The methionine at the very start of the target chain was the most distinctive residue of this site: in the starting design, all three heavy-chain CDR loops converged on it. The target was an acyl carrier protein from Pseudomonadaceae, and the binder was an antibody Fv. Every structure and effect described here was computed, not measured.

Target sequence: MVDLVEMRESIAKILSIPVDKLHGETRLENSENWDSMARIGIVAMVFEQARVSVSGEEIERVITLQDLFDLIDGKIKDAA

Starting design: VH: EVTLKESGPALVKPTQTLTLTCTFSGFPLNGSALAIGWIRQPPGKALEWLANIGGDDKKYYNPSLKNRLTISKDTSKNQVVLTMTNMDPVDTATYYCARGQTTRFDVWGQGTMVTVSS VL: DIQMTQSPSSLSASVGDRVTITCLASEDIFSYLAWYQQKPGKAPKLLIYAAKNLESGVPSRFSGSGSGTDYTLTISSLQPEDFATYYCQQDYTKTLTFGGGTKVEIK

A model of the two together, with the target as the first chain:
């Protein structure tokens, strides 16, 4: 069972954004910390927490937090 | 075909412990992709979620009832068991078990009536 | 704990009407919202998951929309079999919550 609250907290930590500023419409791509290291860290965290694999190309297309959650949900559905 | 069936119906006296068994078939409850949940509905009232158990044995409870609820599974028997302590007449309801993906319930049992009365 | 507020609590409508039911979450649920239909004496039936996705076998007259805290179930042309109670449910948190329900009655 995926804990989306924990996942959001992990994303906030990786990007050094206060979790209460991390909403669905928040543009992750605008963060100064949205670099290749952060994206790799998020892909690894998603696999650890949700057991689904997100490719480098897929994570690079993510613009907002909502886009990321939509991508992860799609992967969970495909794995089921 | 996926099916779930609740044990019962039951008549329970106040203060007694309710034990409900959900027997399921047509799918394995393993891994983290599926769960079994319990939801109740007092007559004429809204649905209330009680607890979930995943195939990975992770358990989650309604915070307002957590001190009264225990959920467990026996995957060799395709069963999930809910125990609710200190029953009261306000707990009179239809109790459903349902399969979750993991938290949206796509297949439901028919429900079982639990009446709490002296 | 996320509170789900459904409105209206009941409504009356005629066959062929467009019906709209709303669900308001106390905080952002990131489109992790399901809609259920329940007829008297029956178990609920999943209609929509992830706010917008129709469950297999659900007629296309049902649709879901919304984001953030505000979500809507729409029945584009009400049919006799659609008179039922509808529930929203958030599944963003591990402690799931249902709305209070909306009873749709024949006018």
């Amino acid at each position: 069972m995926v804990d989306l609250v924990e996942m959001r907290e992990s994303i906030a930590k990786i990007l050094s954004i206060p979790v209460d500023k991390l909403h669905g419409e928040t543009r992750l791509e605008n963060s100064e910390n949205w670099d290749s290291m952060a994206r790799i860290g998020i892909v690894a965290m998603v696999f650890e927490q949700a057991r689904v694999s997100v490719s480098g190309e897929e994570i690079e297309r993510v613009i907002t937090l909502q886009d990321l959650f939509d991508l992860i949900d799609g992967k969970i559905k495909d794995a089921a | 075909e996926v099916t779930l069936k609740e044990s019962g119906p039951a008549l329970v006296k106040p203060t007694q412990t309710l034990t409900l068994t959900c027997t399921f078939s047509g799918f394995p409850l393993n891994g983290s992709a599926l769960a079994i949940g319990w939801i109740r509905q007092p007559p004429g009232k809204a649905l209330e979620w009680l607890a979930n158990i995943g195939g990975d044995d992770k358990k989650y409870y309604n915070p307002s009832l957590k001190n009264r609820l225990t959920i467990s599974k026996d995957t060799s028997k395709n069963q999930v068991v809910l125990t609710m302590t200190n029953m009261d007449p306000v707990d009179t309801a239809t109790y459903y078990c349902a399969r979750g993906q993991t938290t949206r319930f796509d297949v439901w049992g028919q429900g079982t009536m639990v009446t709490v009365s002296s | 704990d996320i509170q789900m507020t459904q409105s209206p609590s009941s409504l009356s409508a005629s066959v062929g009407d467009r019906v709209t039911i709303t669900c308001l979450a106390s905080e952002d649920i990131f489109s992790y919202l399901a809609w259920y239909q329940q007829k008297p004496g029956k178990a609920p039936k999943l209609l929509i998951y992830a706010a917008k996705n129709l469950e297999s076998g659900v007629p296309s007259r049902f649709s879901g929309s919304g984001s953030g805290t505000d979500y809507t179930l729409t029945i584009s042309s009400l049919q006799p079999e659609d008179f039922a109670t509808y529930y929203c449910q958030q599944d963003y948190t591990k402690t799931l919550t249902f709305g209070g329900g909306t009873k749709v009655e024949i006018k």

Numbering runs sequentially along each chain. Binder residues are marked heavy or light, and unmarked residues belong to the target. Each step was made on, and compared with, the best design so far, called the reference.

## Step 1: heavy S32I + light K94Y

Heavy S32 made a backbone-to-backbone hydrogen bond with M1, and light K94 formed a salt bridge with D3. With isoleucine and tyrosine in their places, the binder was predicted to rank below the reference. No reliable pose emerged. The bulkier residues may have crowded the target's N-terminus, but neither could be blamed alone.

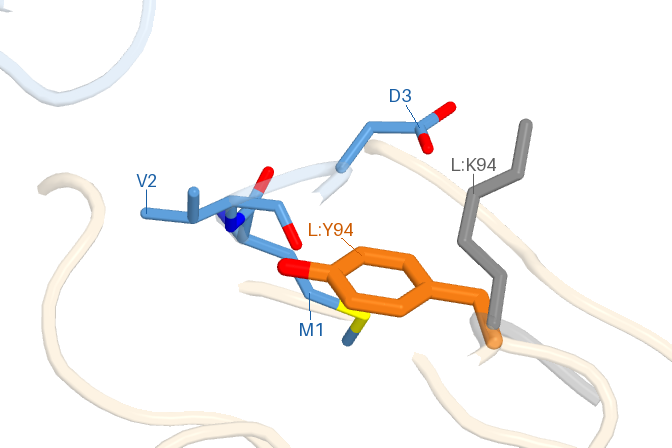
Light K94Y near M1, V2 and D3, laid onto the reference pose, with the old side chain gray, the new one orange and target residues blue. Only one of the repeated predictions is pictured each time, with dashes for its possible hydrogen bonds; some don't hold up in repeat predictions, and the text doesn't count them.

## Step 2: light T93V

Light T93, in CDR-L3, rested against V5. Valine there was expected to lower affinity, and the complex could not be modelled with confidence. Since the two side chains are nearly the same shape, the threonine hydroxyl may have mattered, although the contacts did not show how.

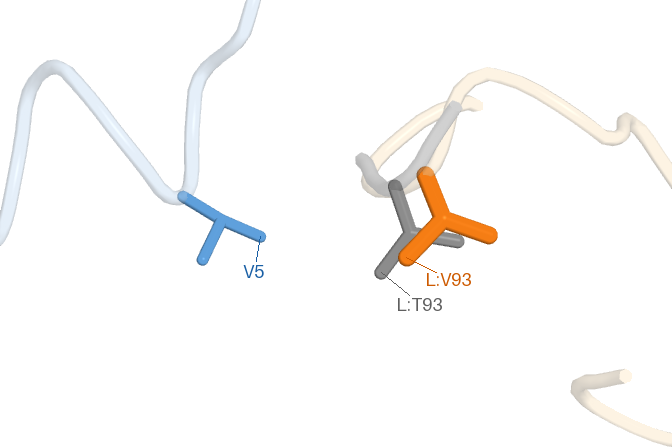
Light T93V beside V5.

## Step 3: light Y32F + light Y92K

Light Y32 lay against L4, F69 and D73 and hydrogen-bonded to the F69 backbone, while light Y92 covered L4 and V5. Together, the edits were predicted to weaken binding. The pose was uncertain. A lysine would plausibly suit those two aliphatic neighbours poorly, but this step did not separate the edits.

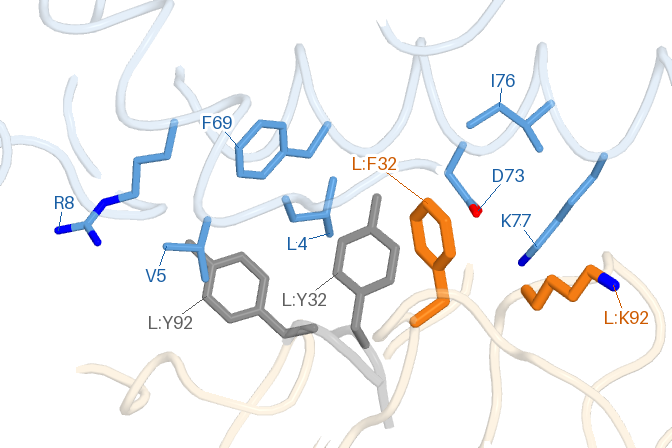
Light Y32F + light Y92K among L4, V5, F69 and D73.

## Step 4: heavy S32F + heavy T103V

Both original residues met M1, heavy S32 through its backbone and heavy T103 by packing from CDR-H3. For the binder carrying both edits, modelled association was disfavored relative to the reference. Without a dependable pose, added bulk and lost hydroxyls remained equally possible causes.

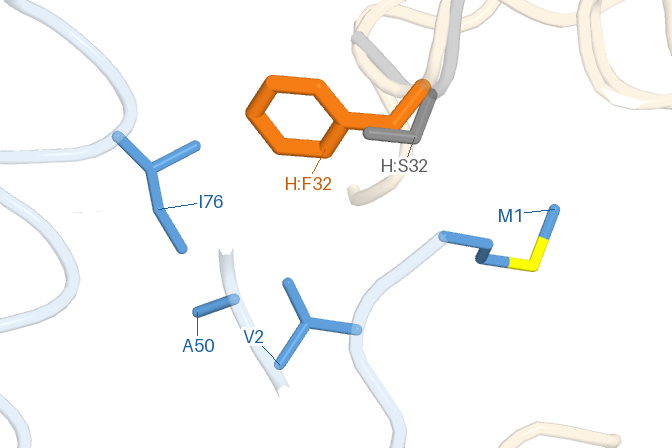
Heavy S32F laid onto the reference pose, near M1, V2, A50 and I76.

## Step 5: light F30R

The ring of light F30, in CDR-L1, sat among R8, H23, G24, L65 and F69, and its backbone bonded to Q66. The computed interface with arginine was likely worse than the reference's. No placement was convincing. The edit probably sacrificed aromatic packing while bringing a positive charge close to R8.

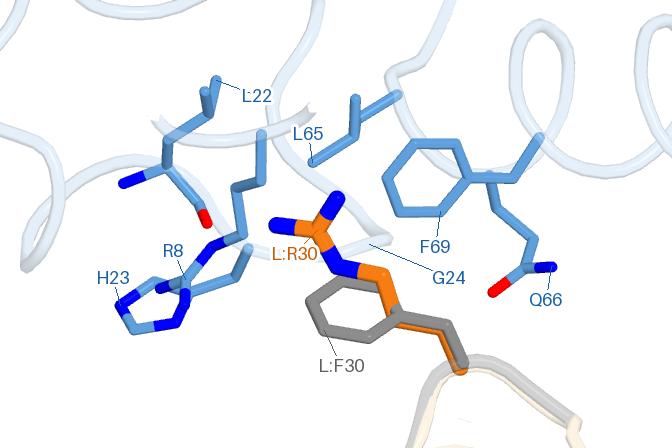
Light F30R laid onto the reference pose, among R8, H23, G24, L65 and F69.

## Step 6: light K94E

This edit reversed the charge of the lysine paired with D3. The predicted verdict was worse, so the starting design remained the reference. The new contacts could not be trusted, but repulsion between glutamate and D3 was a reasonable explanation.

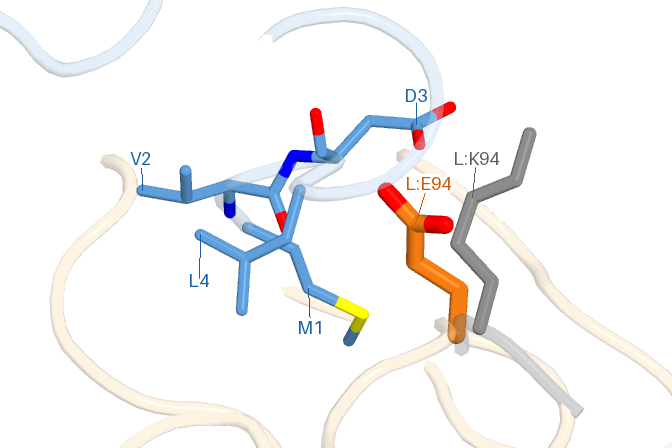
Light K94E laid onto the reference pose, near M1, V2, D3 and L4.

## Step 7: heavy S32P + heavy T103N

Heavy S32 and heavy T103 each touched only M1. With proline and asparagine, the binder was predicted to rank above the reference, and both edits were carried forward.

Heavy P32 kept the backbone bond to M1 and added packing against A50 and R51. Heavy N103 still touched M1 and also hydrogen-bonded to the V2 backbone. Nearby, heavy Q101 engaged K77, and heavy A35 reached M1 as heavy T102 left it. Proline may have stiffened CDR-H1 while the amide secured exposed target backbone, but the credit belonged to the pair.

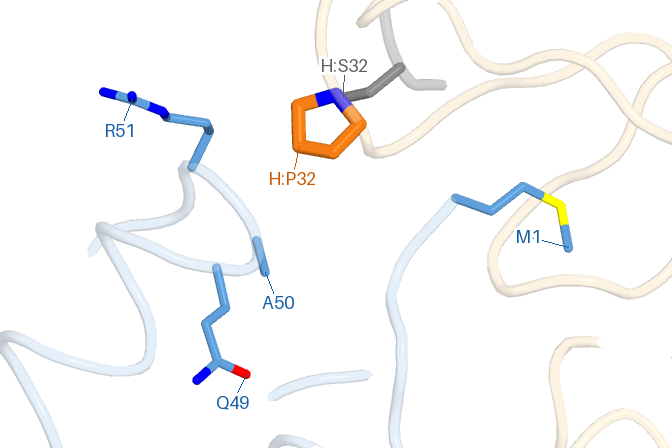
Heavy S32P with M1, Q49, A50 and R51.

## Step 8: heavy D56I

Heavy D56, in CDR-H2, by now only grazed M1. Isoleucine was expected to lower affinity and was not kept. It found no stable partner, and the bond from heavy N103 to V2 disappeared, suggesting that the aspartate indirectly supported the arrangement around the N-terminus.

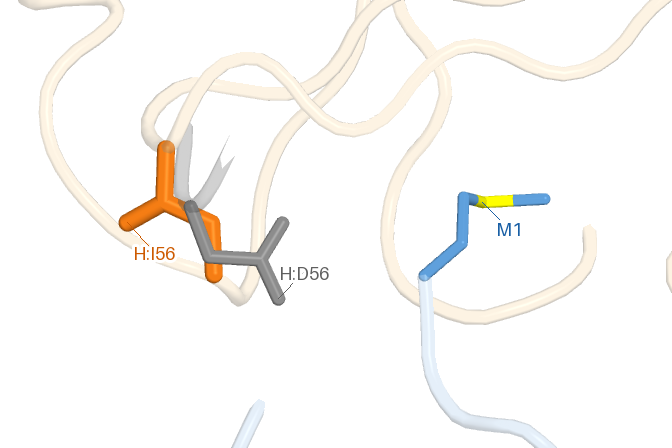
Heavy D56I near M1.

## Step 9: heavy T102S + light K94T

In the reference, heavy T102 hydrogen-bonded to D73 and leaned on I76, while light K94 had only marginal contact with M1 and D3. The edits were predicted to strengthen binding, and both entered the reference.

Light T94 settled against M1 and D3, and heavy S102 retained I76 without the bond to D73. Light Y32 gained contact with D73, while heavy A35 left M1 and heavy Q101 lost its bond to K77. A compact threonine may have fitted the N-terminus better than a flexible lysine, though its share was not isolated.

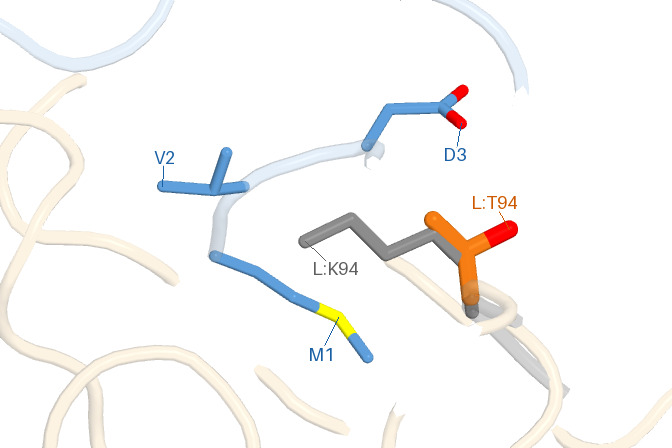
Light K94T beside M1, V2 and D3.

## Step 10: light Y32L + light Y92F

The two tyrosines shared L4, with light Y32 also contacting F69 and D73, and light Y92 touching V5. Modelled association of this variant was strongly disfavored relative to the reference. Light F92 preserved its packing, whereas light L32 reached only L4, and heavy S102 lost I76. This pointed to the missing ring at light 32, without excluding a role for the hydroxyl at light 92.

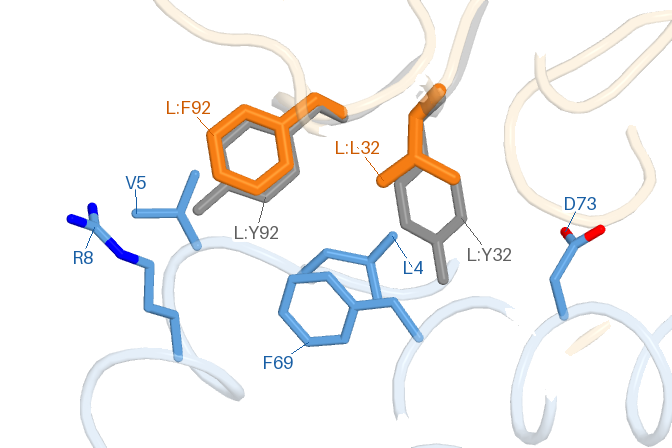
Light Y32L + light Y92F with L4, V5, R8, F69 and D73.

## Step 11: light T94S

Light T94 lay against M1 and D3, and serine removed just one methyl group. The computed interface was likely far worse than the reference's. Light S94 scarcely reached either residue, so the methyl apparently filled a small but important space.

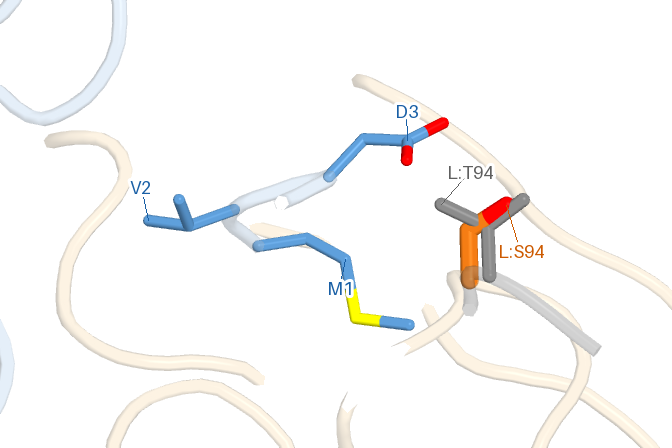
Light T94S beside M1, V2 and D3.

## Step 12: light D91G

Light D91, in CDR-L3, made only glancing contact with L4. The prediction for glycine was far better, and this variant became the reference.

Light G91 hardly touched L4 either. Heavy N103 shifted its packing from M1 to V2, heavy S102 left I76, and light Y32 left D73. These changes did not explain so large a gain. Removing a poorly solvated charge or relaxing the loop were possible reasons.

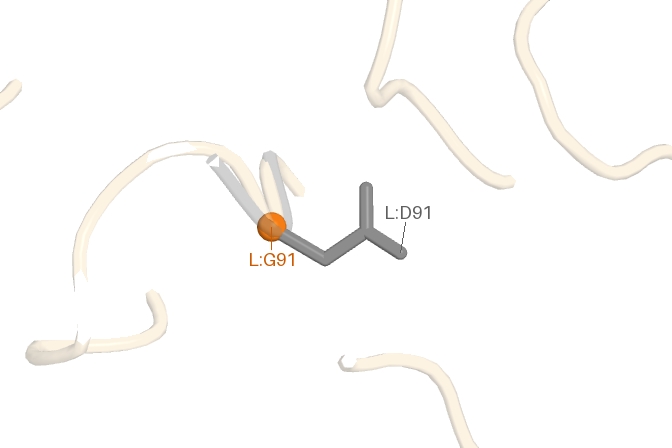
Light D91G, with no target residue close enough to be drawn.

## Step 13: heavy S102T + heavy N103S

Heavy S102 now hydrogen-bonded to D73, and heavy N103 held V2 through packing and a bond to its backbone. With both edits, the binder was predicted to rank far below the reference.

Heavy T102 kept the bond and added I76, but heavy S103 lost V2. Heavy N52, heavy Y60 and light T94 all released M1, and heavy R104 came near the like-charged K77. Serine was probably too short to anchor the N-terminus, although the edits were not tested separately.

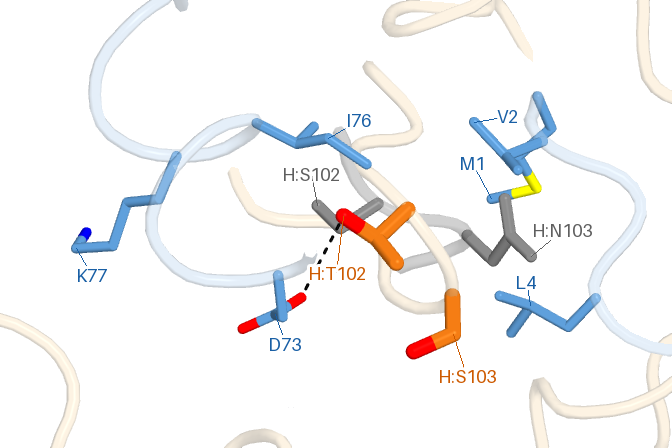
Heavy S102T + heavy N103S with M1, V2, D73, I76 and K77.

## Step 14: light Y32F

Light Y32 rested on L4 and F69 and hydrogen-bonded to the F69 backbone. Phenylalanine was expected to raise affinity and was carried forward. The ring kept both packing partners without the bond, while heavy A33 and heavy S102 gained contact with I76. The ring therefore seemed to be what mattered. This also made light Y92K the likelier cause of the loss in step 3, albeit in a different background.

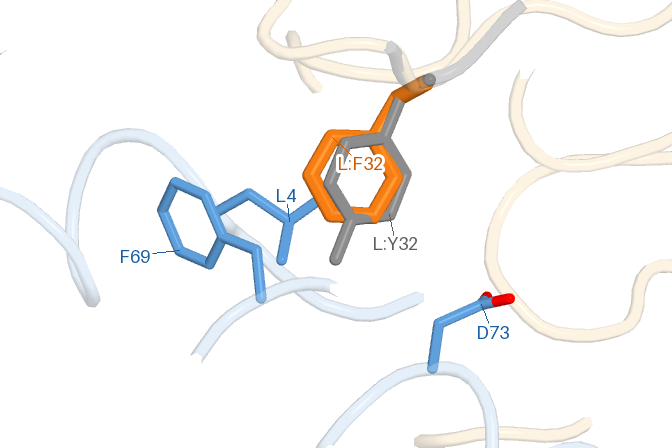
Light Y32F with L4, F69 and D73.

## Step 15: light Y92I

Light Y92 covered L4 and V5 and hydrogen-bonded to R8. Isoleucine was predicted to weaken binding greatly. It kept L4 and formed a backbone bond with it, but lost V5 and R8. Across the interface, heavy P32 lost M1 and A50 and heavy A33 lost I76, while heavy L34 met A80 and heavy N103 met M1. The tyrosine may have helped set the orientation of the whole target.

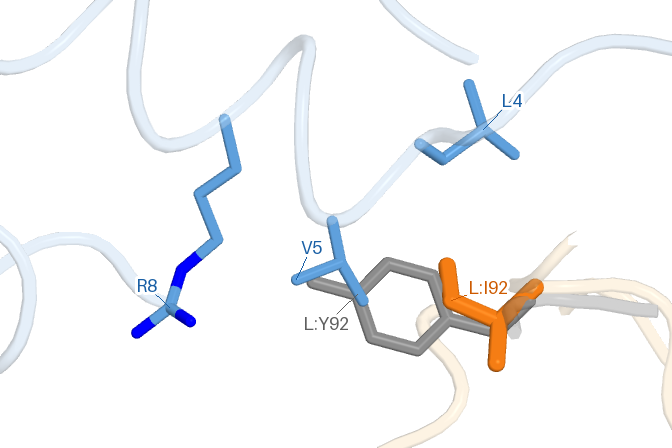
Light Y92I with L4, V5 and R8.

## What the target favored

The best design was that of step 14, which had a confidently modelled interface and was predicted to rank far above the start. It carried heavy S32P + T102S + T103N and light Y32F + D91G + K94T.

Final design: VH: EVTLKESGPALVKPTQTLTLTCTFSGFPLNGPALAIGWIRQPPGKALEWLANIGGDDKKYYNPSLKNRLTISKDTSKNQVVLTMTNMDPVDTATYYCARGQSNRFDVWGQGTMVTVSS VL: DIQMTQSPSSLSASVGDRVTITCLASEDIFSFLAWYQQKPGKAPKLLIYAAKNLESGVPSRFSGSGSGTDYTLTISSLQPEDFATYYCQQGYTTTLTFGGGTKVEIK

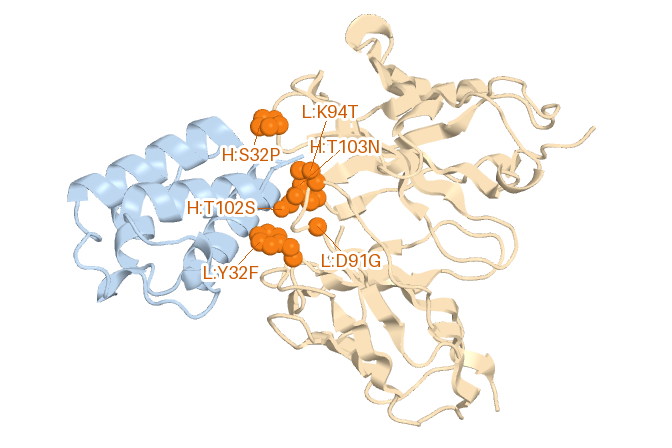
The final complex, with the target pale blue, the binder pale orange and side chains that differ from the start as orange spheres.

The predictions favored a close fit around the target's N-terminus. Heavy P32, heavy N52, heavy Y60, light T94 and light L96 surrounded M1, and the amide-bearing heavy N103 bonded to the V2 backbone. The neighbouring hydrophobic surface favored aromatic rings: light F30 by L65 and F69, light F32 on L4 and F69, and light Y92 over L4 and V5, bonded to R8. Complementary polar groups completed the site, with heavy S102 and heavy R104 at D73 and light E55 at K77.

The predictions also preferred glycine to aspartate at light 91, aspartate to isoleucine at heavy 56, and threonine to valine at light 93. They argued against giving up any of the three rings, placing serine or glutamate at light 94 and, less certainly, putting bulky residues at heavy 32 or a shorter one at heavy 103.